# Shaping a nanobody against a Sulfurimonas HPt domain-containing protein

Target sequence: MLNKVEIDDTISKEDNIASILELAKSVCDNVFRDKETSFRIPYIYDYSIPANELGLDKKLIIQLIEDYISQIFKTYNMFHDSLENISKTIGSEKELKKLELKNLAHKNLGVARNLRIEDAQVLLTDLMNKHDDLEHLKRCIEALMACAFKLNPSYAYDVLKLKKVKDSL

Starting nanobody (VHH): QVQLVESGGGLVQSGDSLRLSCTASGRISGFIMIGWYRQAPGKRRELVADIFLDGDLYYADSVKGRFTISRDNTKDTVYLQMNSLKPEDTAVYYCNAMGLNGNTEYWGKGTQVTVSS

A model of the two together, with the target as the first chain:
Amino acid sequence: MLNKVEIDDTISKEDNIASILELAKSVCDNVFRDKETSFRIPYIYDYSIPANELGLDKKLIIQLIEDYISQIFKTYNMFHDSLENISKTIGSEKELKKLELKNLAHKNLGVARNLRIEDAQVLLTDLMNKHDDLEHLKRCIEALMACAFKLNPSYAYDVLKLKKVKDSL
Amino acid sequence: QVQLVESGGGLVQSGDSLRLSCTASGRISGFIMIGWYRQAPGKRRELVADIFLDGDLYYADSVKGRFTISRDNTKDTVYLQMNSLKPEDTAVYYCNAMGLNGNTEYWGKGTQVTVSS
Repeated sequence: MLNKVEIDDTISKEDNIASILELAKSVCDNVFRDKETSFRIPYIYDYSIPANELGLDKKLIIQLIEDYISQIFKTYNMFHDSLENISKTIGSEKELKKLELKNLAHKNLGVARNLRIEDAQVLLTDLMNKHDDLEHLKRCIEALMACAFKLNPSYAYDVLKLKKVKDSL
Repeated sequence: QVQLVESGGGLVQSGDSLRLSCTASGRISGFIMIGWYRQAPGKRRELVADIFLDGDLYYADSVKGRFTISRDNTKDTVYLQMNSLKPEDTAVYYCNAMGLNGNTEYWGKGTQVTVSS
């Protein structure tokens, strides 16, 4: 969903961000609407929680969140391709494709846990474990990008714009 | 910069136990996760078990109930206790860790585990 959003060069960066953020909120709210979670819906990330629990200053947490956003947007195509490969593969080779998805999700889950990003943790846990429900996992990947966008919309917008340029090459 | 050194591999019989160790040259509390992969001949590398920084654990379905991962932060060491070993567990076992930013991975050189029937 967010990966396919067209950036409107005729309006300000701020207006583009606001439009994309509204879409991101809708995507996140919809994927969590019927899901039991330990957090309130809509989820609002609090930077002070990982800062306090990890004993790290706020500036470092902000940098780690930016790195996380960049990684999620970079990894989107890999998640999408991994799901397509599972869908198209028959027999014992399908289990090898599921291992590839599990490994990719596991590494991203480690980062999300470290940074206390609770909505991402739920989505990545499903990506590791619910390989029989590929339509749900497709929604998880879209929500993962949307949840990442909400963490820092200004930074996420810049990452998304760069990704669209690289994808057009 | 950071080195991971595995030990404890060997040749055992089906049903035996082994304990693998992975010692880091730096503090393991500086990793967001640390754990074990394995690779059998002609197969892809498979995630076996992992410890997240928050203490949560992961196990592959094929090893649940038989393998136990643990850590000792004072020795900067992670352990994999492998019980009820099967020939299917035969592989090179690699220690793997990820740094705080999620972009830096560290791999050990691996230790061979061979389980005869």

The target is an HPt domain-containing protein from Sulfurimonas, or possibly one domain of it. The site is mostly helical, centered on target residues from Leu99 to Asn114, with Leu54, Leu56, Leu64, Asp67, Gln71, Arg116 and Met128 completing it. Numbering runs sequentially along each chain and follows no antibody scheme.

All structures and outcomes here are computed, not measured. Each candidate is made from the incumbent, the best design so far, and compared with it. The first incumbent is the starting nanobody, which has no reliable placement on the target.

## Candidate 1

Q: Is the Met33→Glu variant, altered in CDR1, predicted to bind less well than the incumbent?

A: Yes, less well. The swap replaces a flexible hydrophobic side chain with an acid. Neither design settles into a trustworthy pose, so contacts cannot explain the difference. Met33 stays.

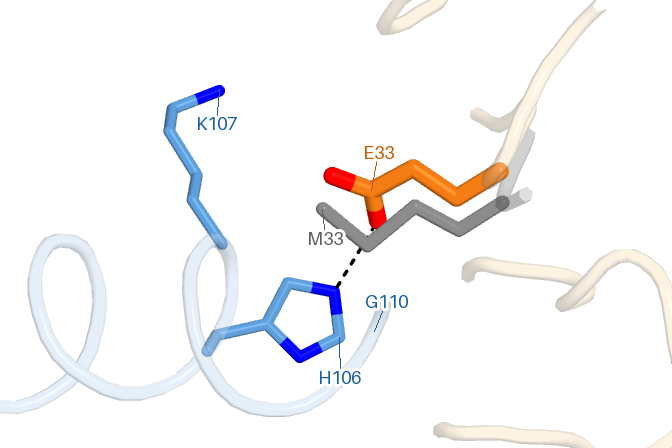
Met33→Glu, with the old side chain in gray, the new one in orange, and target His106, Lys107 and Gly110 in blue. Each close-up shows one of several predicted models, with close polar atoms joined by dashes; the text counts only contacts that most of the models share.

## Candidate 2

Q: Does Met98→Leu in CDR3 improve complementarity at the modelled interface?

A: Yes, predicted binding improves. The nanobody now takes a defined position, with Leu98 resting against target Lys107. Leucine is branched and less flexible than methionine, which may suit the hydrocarbon stem of that lysine. This becomes the incumbent.

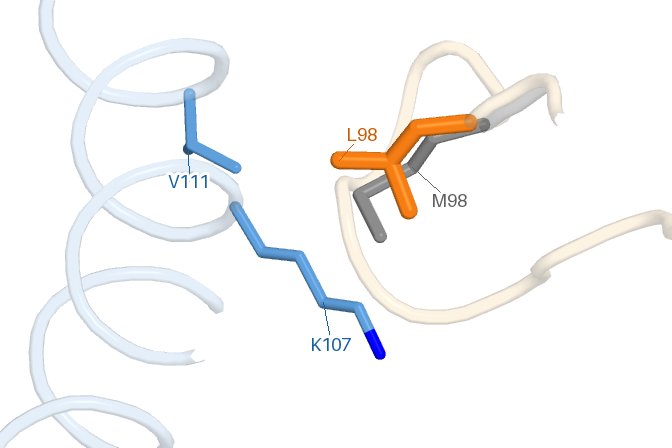
Met98→Leu beside target Lys107 and Val111.

## Candidate 3

Q: Is any binding benefit expected from Leu53→Arg in CDR2?

A: Yes, a predicted benefit. Leu53 lies against target Leu54, whereas Arg53 hydrogen-bonds to target Asn114. The new polar contact seems to outweigh both the old packing and a lost hydrogen bond between binder Tyr58 and target Lys102. Arg53 is carried forward.

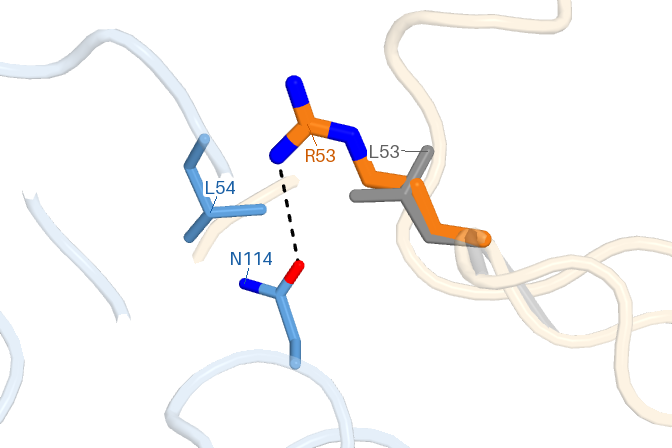
Leu53→Arg with target Leu54 and Asn114.

## Candidate 4

Q: Is Phe52→Leu in CDR2 predicted to be affinity-enhancing, affinity-reducing or neutral?

A: About neutral. Phe52 covers target His106, Leu109, Gly110 and Arg113, of which the smaller leucine reaches only Arg113. Binder Arg53 also loses its hydrogen bond to target Asn114, and binder Asp54 its salt bridge to target Arg113. The contacts do not explain why these losses cost so little. The incumbent stands.

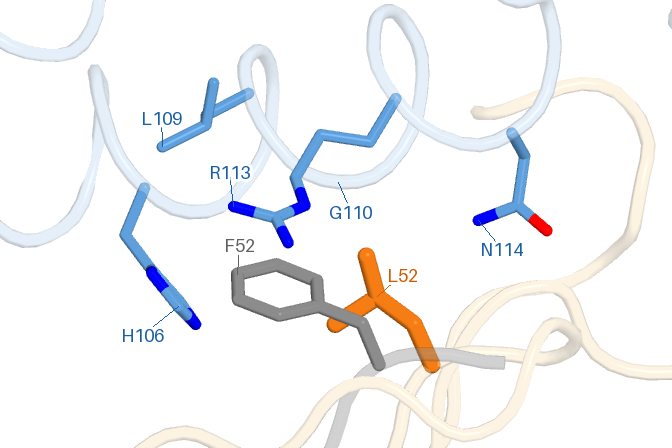
Phe52→Leu among target His106, Leu109, Gly110, Arg113 and Asn114.

## Candidate 5

Q: True or false: Ile32→Asp in CDR1, with Asp50→Tyr and Asp56→Leu in CDR2, would boost predicted affinity?

A: False; predicted affinity falls steeply, and no dependable pose remains. In the incumbent, Ile32 sits against target Val111 and Asn114, Asp50 hydrogen-bonds to target His106, and Asp56 forms a salt bridge with target Arg113. The swaps put charge on a packing residue and remove acids that have partners. Any of them could be responsible, and none is kept.

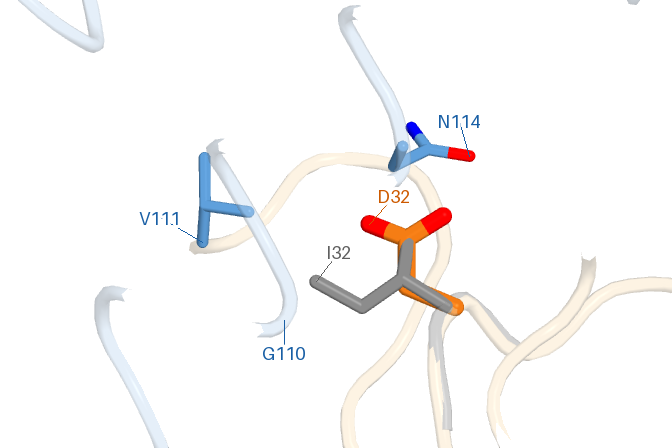
Ile32→Asp, laid onto the incumbent's pose, near target Gly110, Val111 and Asn114.

## Candidate 6

Q: Say Asp50→Thr goes into CDR2. Gain, loss or no real change in predicted binding?

A: A large loss. Asp50 both touches and hydrogen-bonds to target His106, and with threonine the nanobody cannot be placed reliably. Threonine can form hydrogen bonds too, but probably lacks the reach or charge this histidine calls for. Asp50 stays.

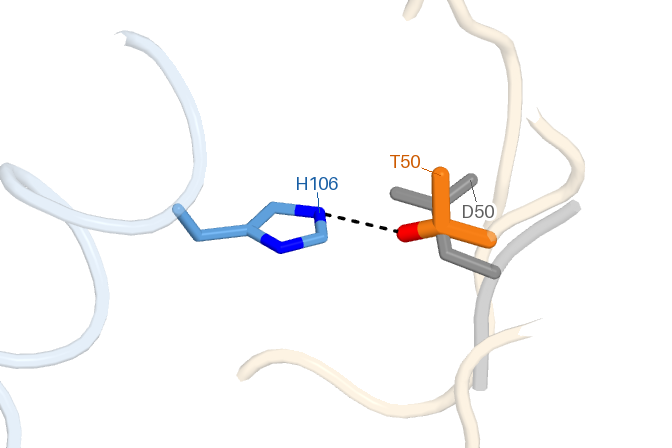
Asp50→Thr next to target His106.

## Candidate 7

Q: With Met33→Asn, Arg53→Asn and Asn101→His, a swap in each CDR, is the nanobody expected to bind less well than the incumbent?

A: Yes, less well. Beforehand, Met33 leans on target His106 and Lys107, Arg53 bonds to target Asn114, and Asn101 grazes target Leu64 and Asp67. Afterward the pose is uncertain. The shorter asparagines may fail to reach the old partners, though the swaps cannot be judged separately. All are dropped.

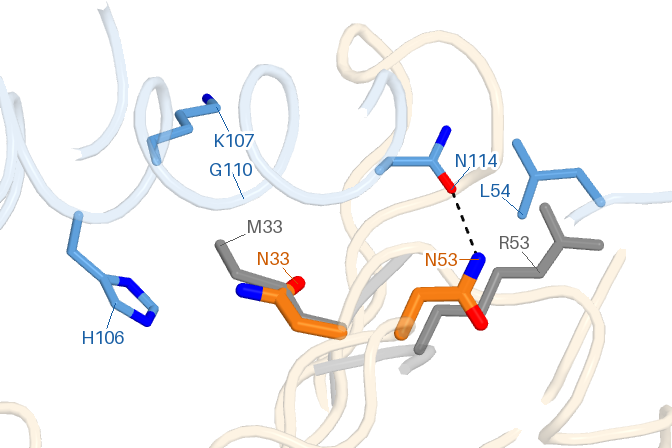
Arg53→Asn and Met33→Asn with target Leu54, His106, Lys107, Gly110 and Asn114.

## Candidate 8

Q: Does Ile32→Asn in CDR1, joined by Arg53→Leu and Asp54→Glu in CDR2, improve the modelled fit?

A: No, predicted binding worsens. Asn32 keeps isoleucine's contact with target Val111 and forms hydrogen bonds to target Asn114, including through backbone. Glu54 preserves the salt bridge with target Arg113. Leu53 rests on target Leu54 and Asn114 but lacks arginine's hydrogen bond. That swap reverses candidate 3 and plausibly contributes, although the others may too. The incumbent is unchanged.

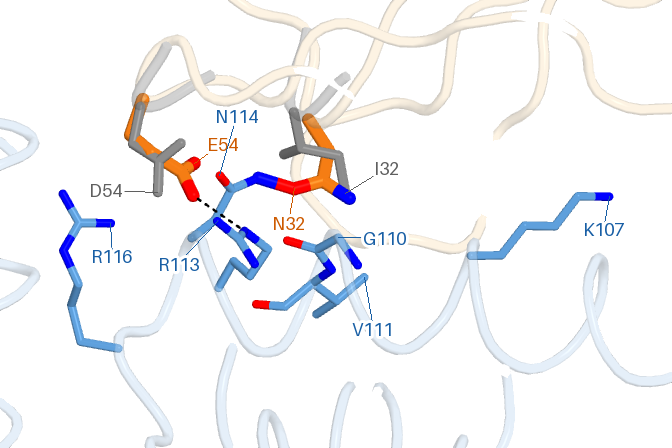
Ile32→Asn and Asp54→Glu with target Lys107, Gly110, Val111, Arg113, Asn114 and Arg116.

## Candidate 9

Q: Any predicted binding benefit from Met33→Asp in CDR1?

A: None. It is a severe predicted liability. Met33 nestles against target His106 and Lys107, while the aspartate variant has no credible pose. An acid might look attractive near lysine, but glutamate also does poorly here. The position probably needs nonpolar packing, and burying a carboxylate means stripping away its water. Met33 is retained.

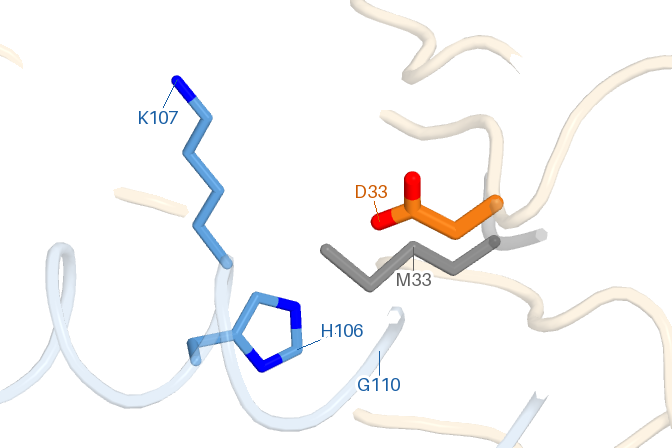
Met33→Asp near target His106, Lys107 and Gly110.

## Candidate 10

Q: How does the prediction classify Arg53→Ile in CDR2: affinity-enhancing, affinity-reducing or neutral?

A: Affinity-reducing, as modelled. Isoleucine touches target Asn114, but its side chain cannot hydrogen-bond as arginine's does. Binder Ile32 gains contact with target Gly110, and binder Tyr58 recovers its bond to target Lys102, without making up the difference. Both leucine and isoleucine trail arginine, suggesting that a long hydrogen-bond donor suits this spot. Arg53 stays.

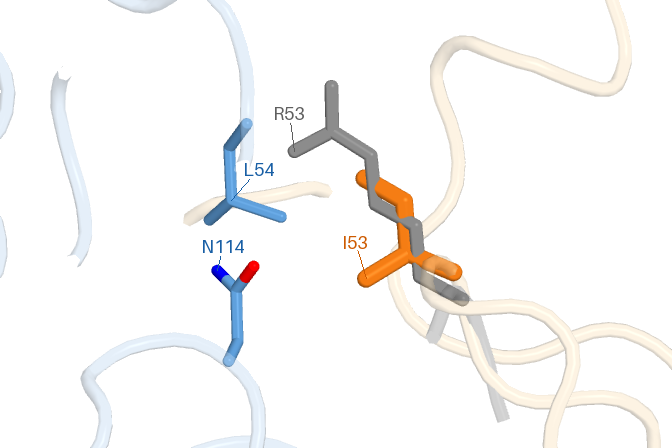
Arg53→Ile beside target Leu54 and Asn114.

## Candidate 11

Q: True or false: Phe52→Gln in CDR2 would raise the computed affinity?

A: True, computed affinity goes up. Glutamine gives up the ring's contacts with target His106, Leu109 and Gly110, but stays against target Arg113 and hydrogen-bonds to it. Binder Ile32 also picks up target Gly110. Since leucine touches the same arginine without benefit, the polar bond is the likely advantage. Gln52 joins the incumbent.

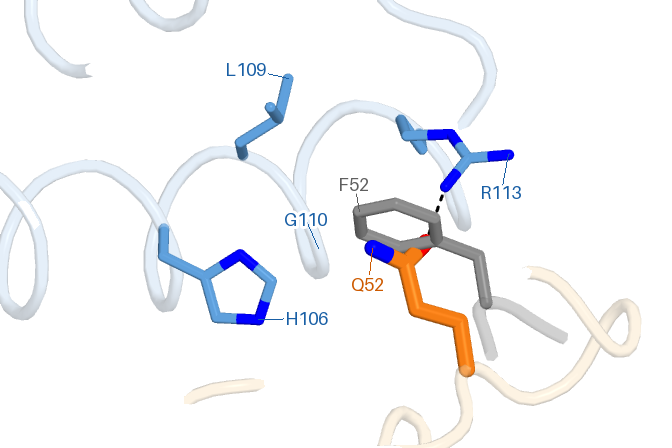
Phe52→Gln with target His106, Leu109, Gly110 and Arg113.

## Candidate 12

Q: Suppose Gln52→Asp follows at the same position. Gain, loss or no real change in predicted binding?

A: Gain. The hydrogen bond and packing with target Arg113 give way to a salt bridge. Binder Asp54 meanwhile shifts its own salt bridge from target Arg113 to target Arg116. CDR2 now pairs acids with both arginines, which probably matches this positive patch better. Asp52 is adopted.

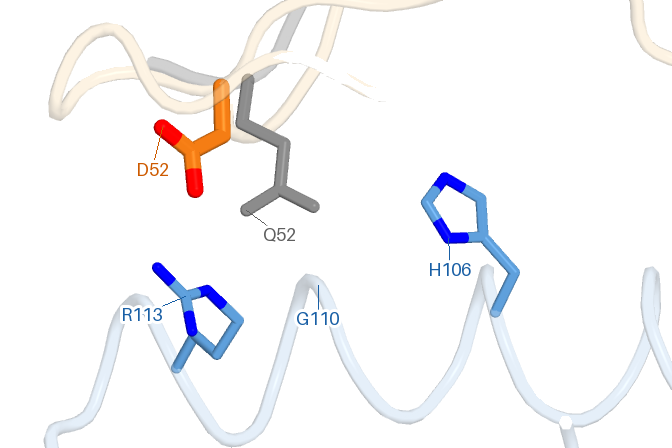
Gln52→Asp near target His106, Gly110 and Arg113.

## Candidate 13

Q: Is a variant with Met33→Leu in CDR1, Asp56→Glu in CDR2 and Asn103→Ser in CDR3 predicted to bind less well than the incumbent?

A: No, it is predicted to bind better. Met33 by now presses on target His106 and Gly110, while Leu33 only brushes those residues and target Lys107. Glu56 stays against target Arg113 without aspartate's salt bridge. Binder position 103 skims target Gln71 either way. These contacts do not explain the gain, and no single swap can take the credit. All three are carried forward.

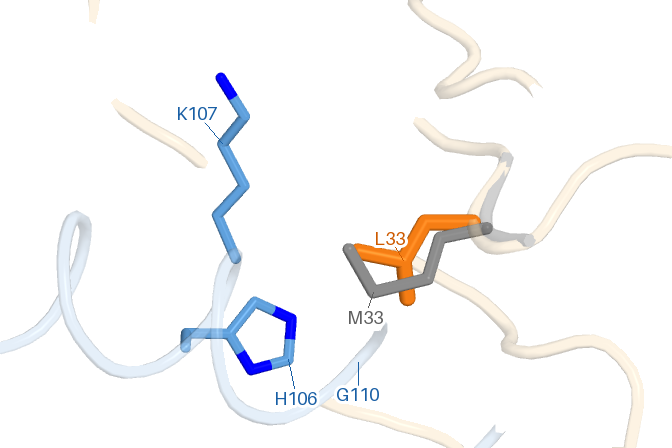
Met33→Leu with target His106, Lys107 and Gly110.

## Candidate 14

Q: Does Leu98→Ala in CDR3 make the modelled interface more complementary?

A: No, predicted binding worsens sharply. Leu98 lies along target Lys107, whereas alanine makes no lasting contact with the target. Binder Ile32 also loses target Gly110, and binder Arg53 loses its bond to target Asn114. Leucine's bulk may therefore help seat the other loops as well. Leu98 stays.

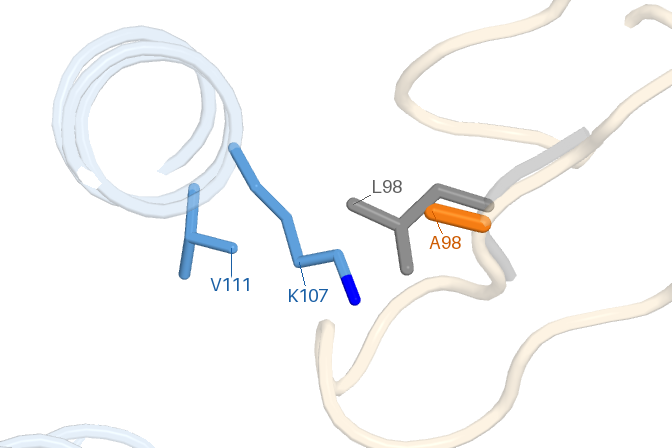
Leu98→Ala beside target Lys107 and Val111.

## Candidate 15

Q: Any expected binding benefit from Ile32→Glu and Leu33→Trp in CDR1, together with Asp54→Gly in CDR2?

A: None. The set is a major predicted liability and leaves the pose unresolved. In the incumbent, Ile32 fits against target Gly110, Val111 and Asn114, Leu33 lightly touches the same helix, and Asp54 pairs with target Arg116. Buried charge, crowding by tryptophan and a missing salt bridge are all possible causes. None of the swaps is kept.

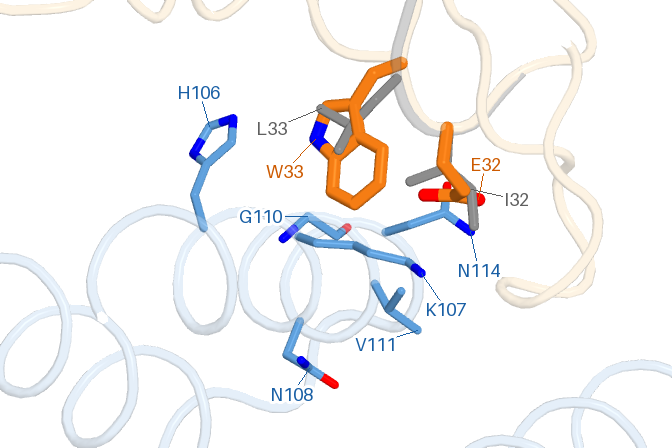
Leu33→Trp and Ile32→Glu, laid onto the incumbent's pose, with target His106, Lys107, Asn108, Gly110, Val111 and Asn114.

## Candidate 16

Q: Is Leu100→Tyr in CDR3 computed to enhance affinity, reduce it or be neutral?

A: It reduces predicted affinity. Both side chains rest against target Leu64, so the contacts give no clear reason. The larger ring and its hydroxyl find no new partner and may fit this nonpolar spot less comfortably. The binder keeps Leu100.

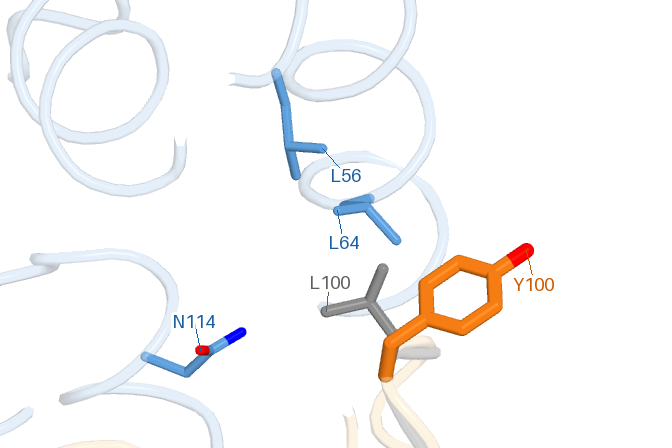
Leu100→Tyr near target Leu56, Leu64 and Asn114.

## Candidate 17

Q: True or false: Tyr58→Asp in CDR2 would strengthen predicted binding?

A: False; predicted affinity drops a long way. Tyr58 spans target Lys102, His106 and Met128. Aspartate touches and hydrogen-bonds to that histidine but loses the other partners, while binder Leu33 settles onto target Gly110. The new contacts apparently cannot replace the broad surface of the aromatic ring. Tyr58 stays.

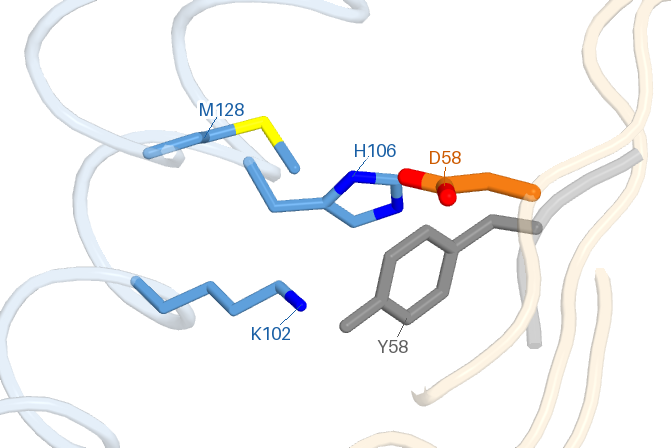
Tyr58→Asp with target Lys102, His106 and Met128.

## The final design

The overall best is candidate 13: QVQLVESGGGLVQSGDSLRLSCTASGRISGFILIGWYRQAPGKRRELVADIDRDGELYYADSVKGRFTISRDNTKDTVYLQMNSLKPEDTAVYYCNALGLNGSTEYWGKGTQVTVSS

It differs from the start by Met33→Leu, Phe52→Asp (by way of glutamine), Leu53→Arg, Asp56→Glu, Met98→Leu and Asn103→Ser. It is predicted to bind far better than the starting nanobody, and its interface is modelled with confidence.

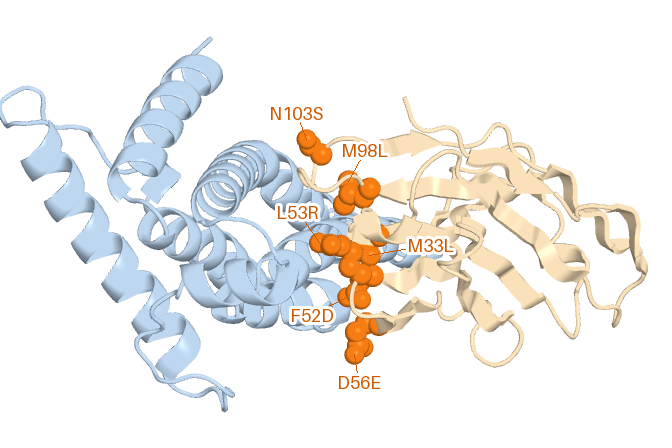
The final complex, with the target in pale blue, the binder in pale orange, and side chains that differ from the start as orange spheres.

## What this target wants from a binder

The predictions favor acids placed where they can meet the target's basic side chains. In CDR2, Asp50 hydrogen-bonds to target His106, Asp52 pairs with target Arg113, and Asp54 pairs with target Arg116, while Glu56 lies against target Arg113. At binder position 53 they favor arginine, a long donor that reaches target Asn114. Further salt bridges, untested by any swap, join binder Arg44, Asp61 and Glu105 to target Glu100, Lys102 and Lys107, respectively.

They also favor well-sized packing residues: leucine at binder position 98 against target Lys107, leucine at 100 against target Leu64, and tyrosine at 58 across target Lys102, His106 and Met128. In CDR1, methionine or leucine appears to suit position 33. Ile32 covers target Gly110, Val111 and Asn114, though it is only ever replaced alongside other swaps.

The predictions argue against acids at binder positions 33 and 58, threonine at 50, leucine or isoleucine at 53, alanine at 98 and tyrosine at 100. Although the site is rich in positive charge, an added acid is favored only where it makes a salt bridge, as at binder position 52, and nonpolar packing against the target's lysines appears worth preserving.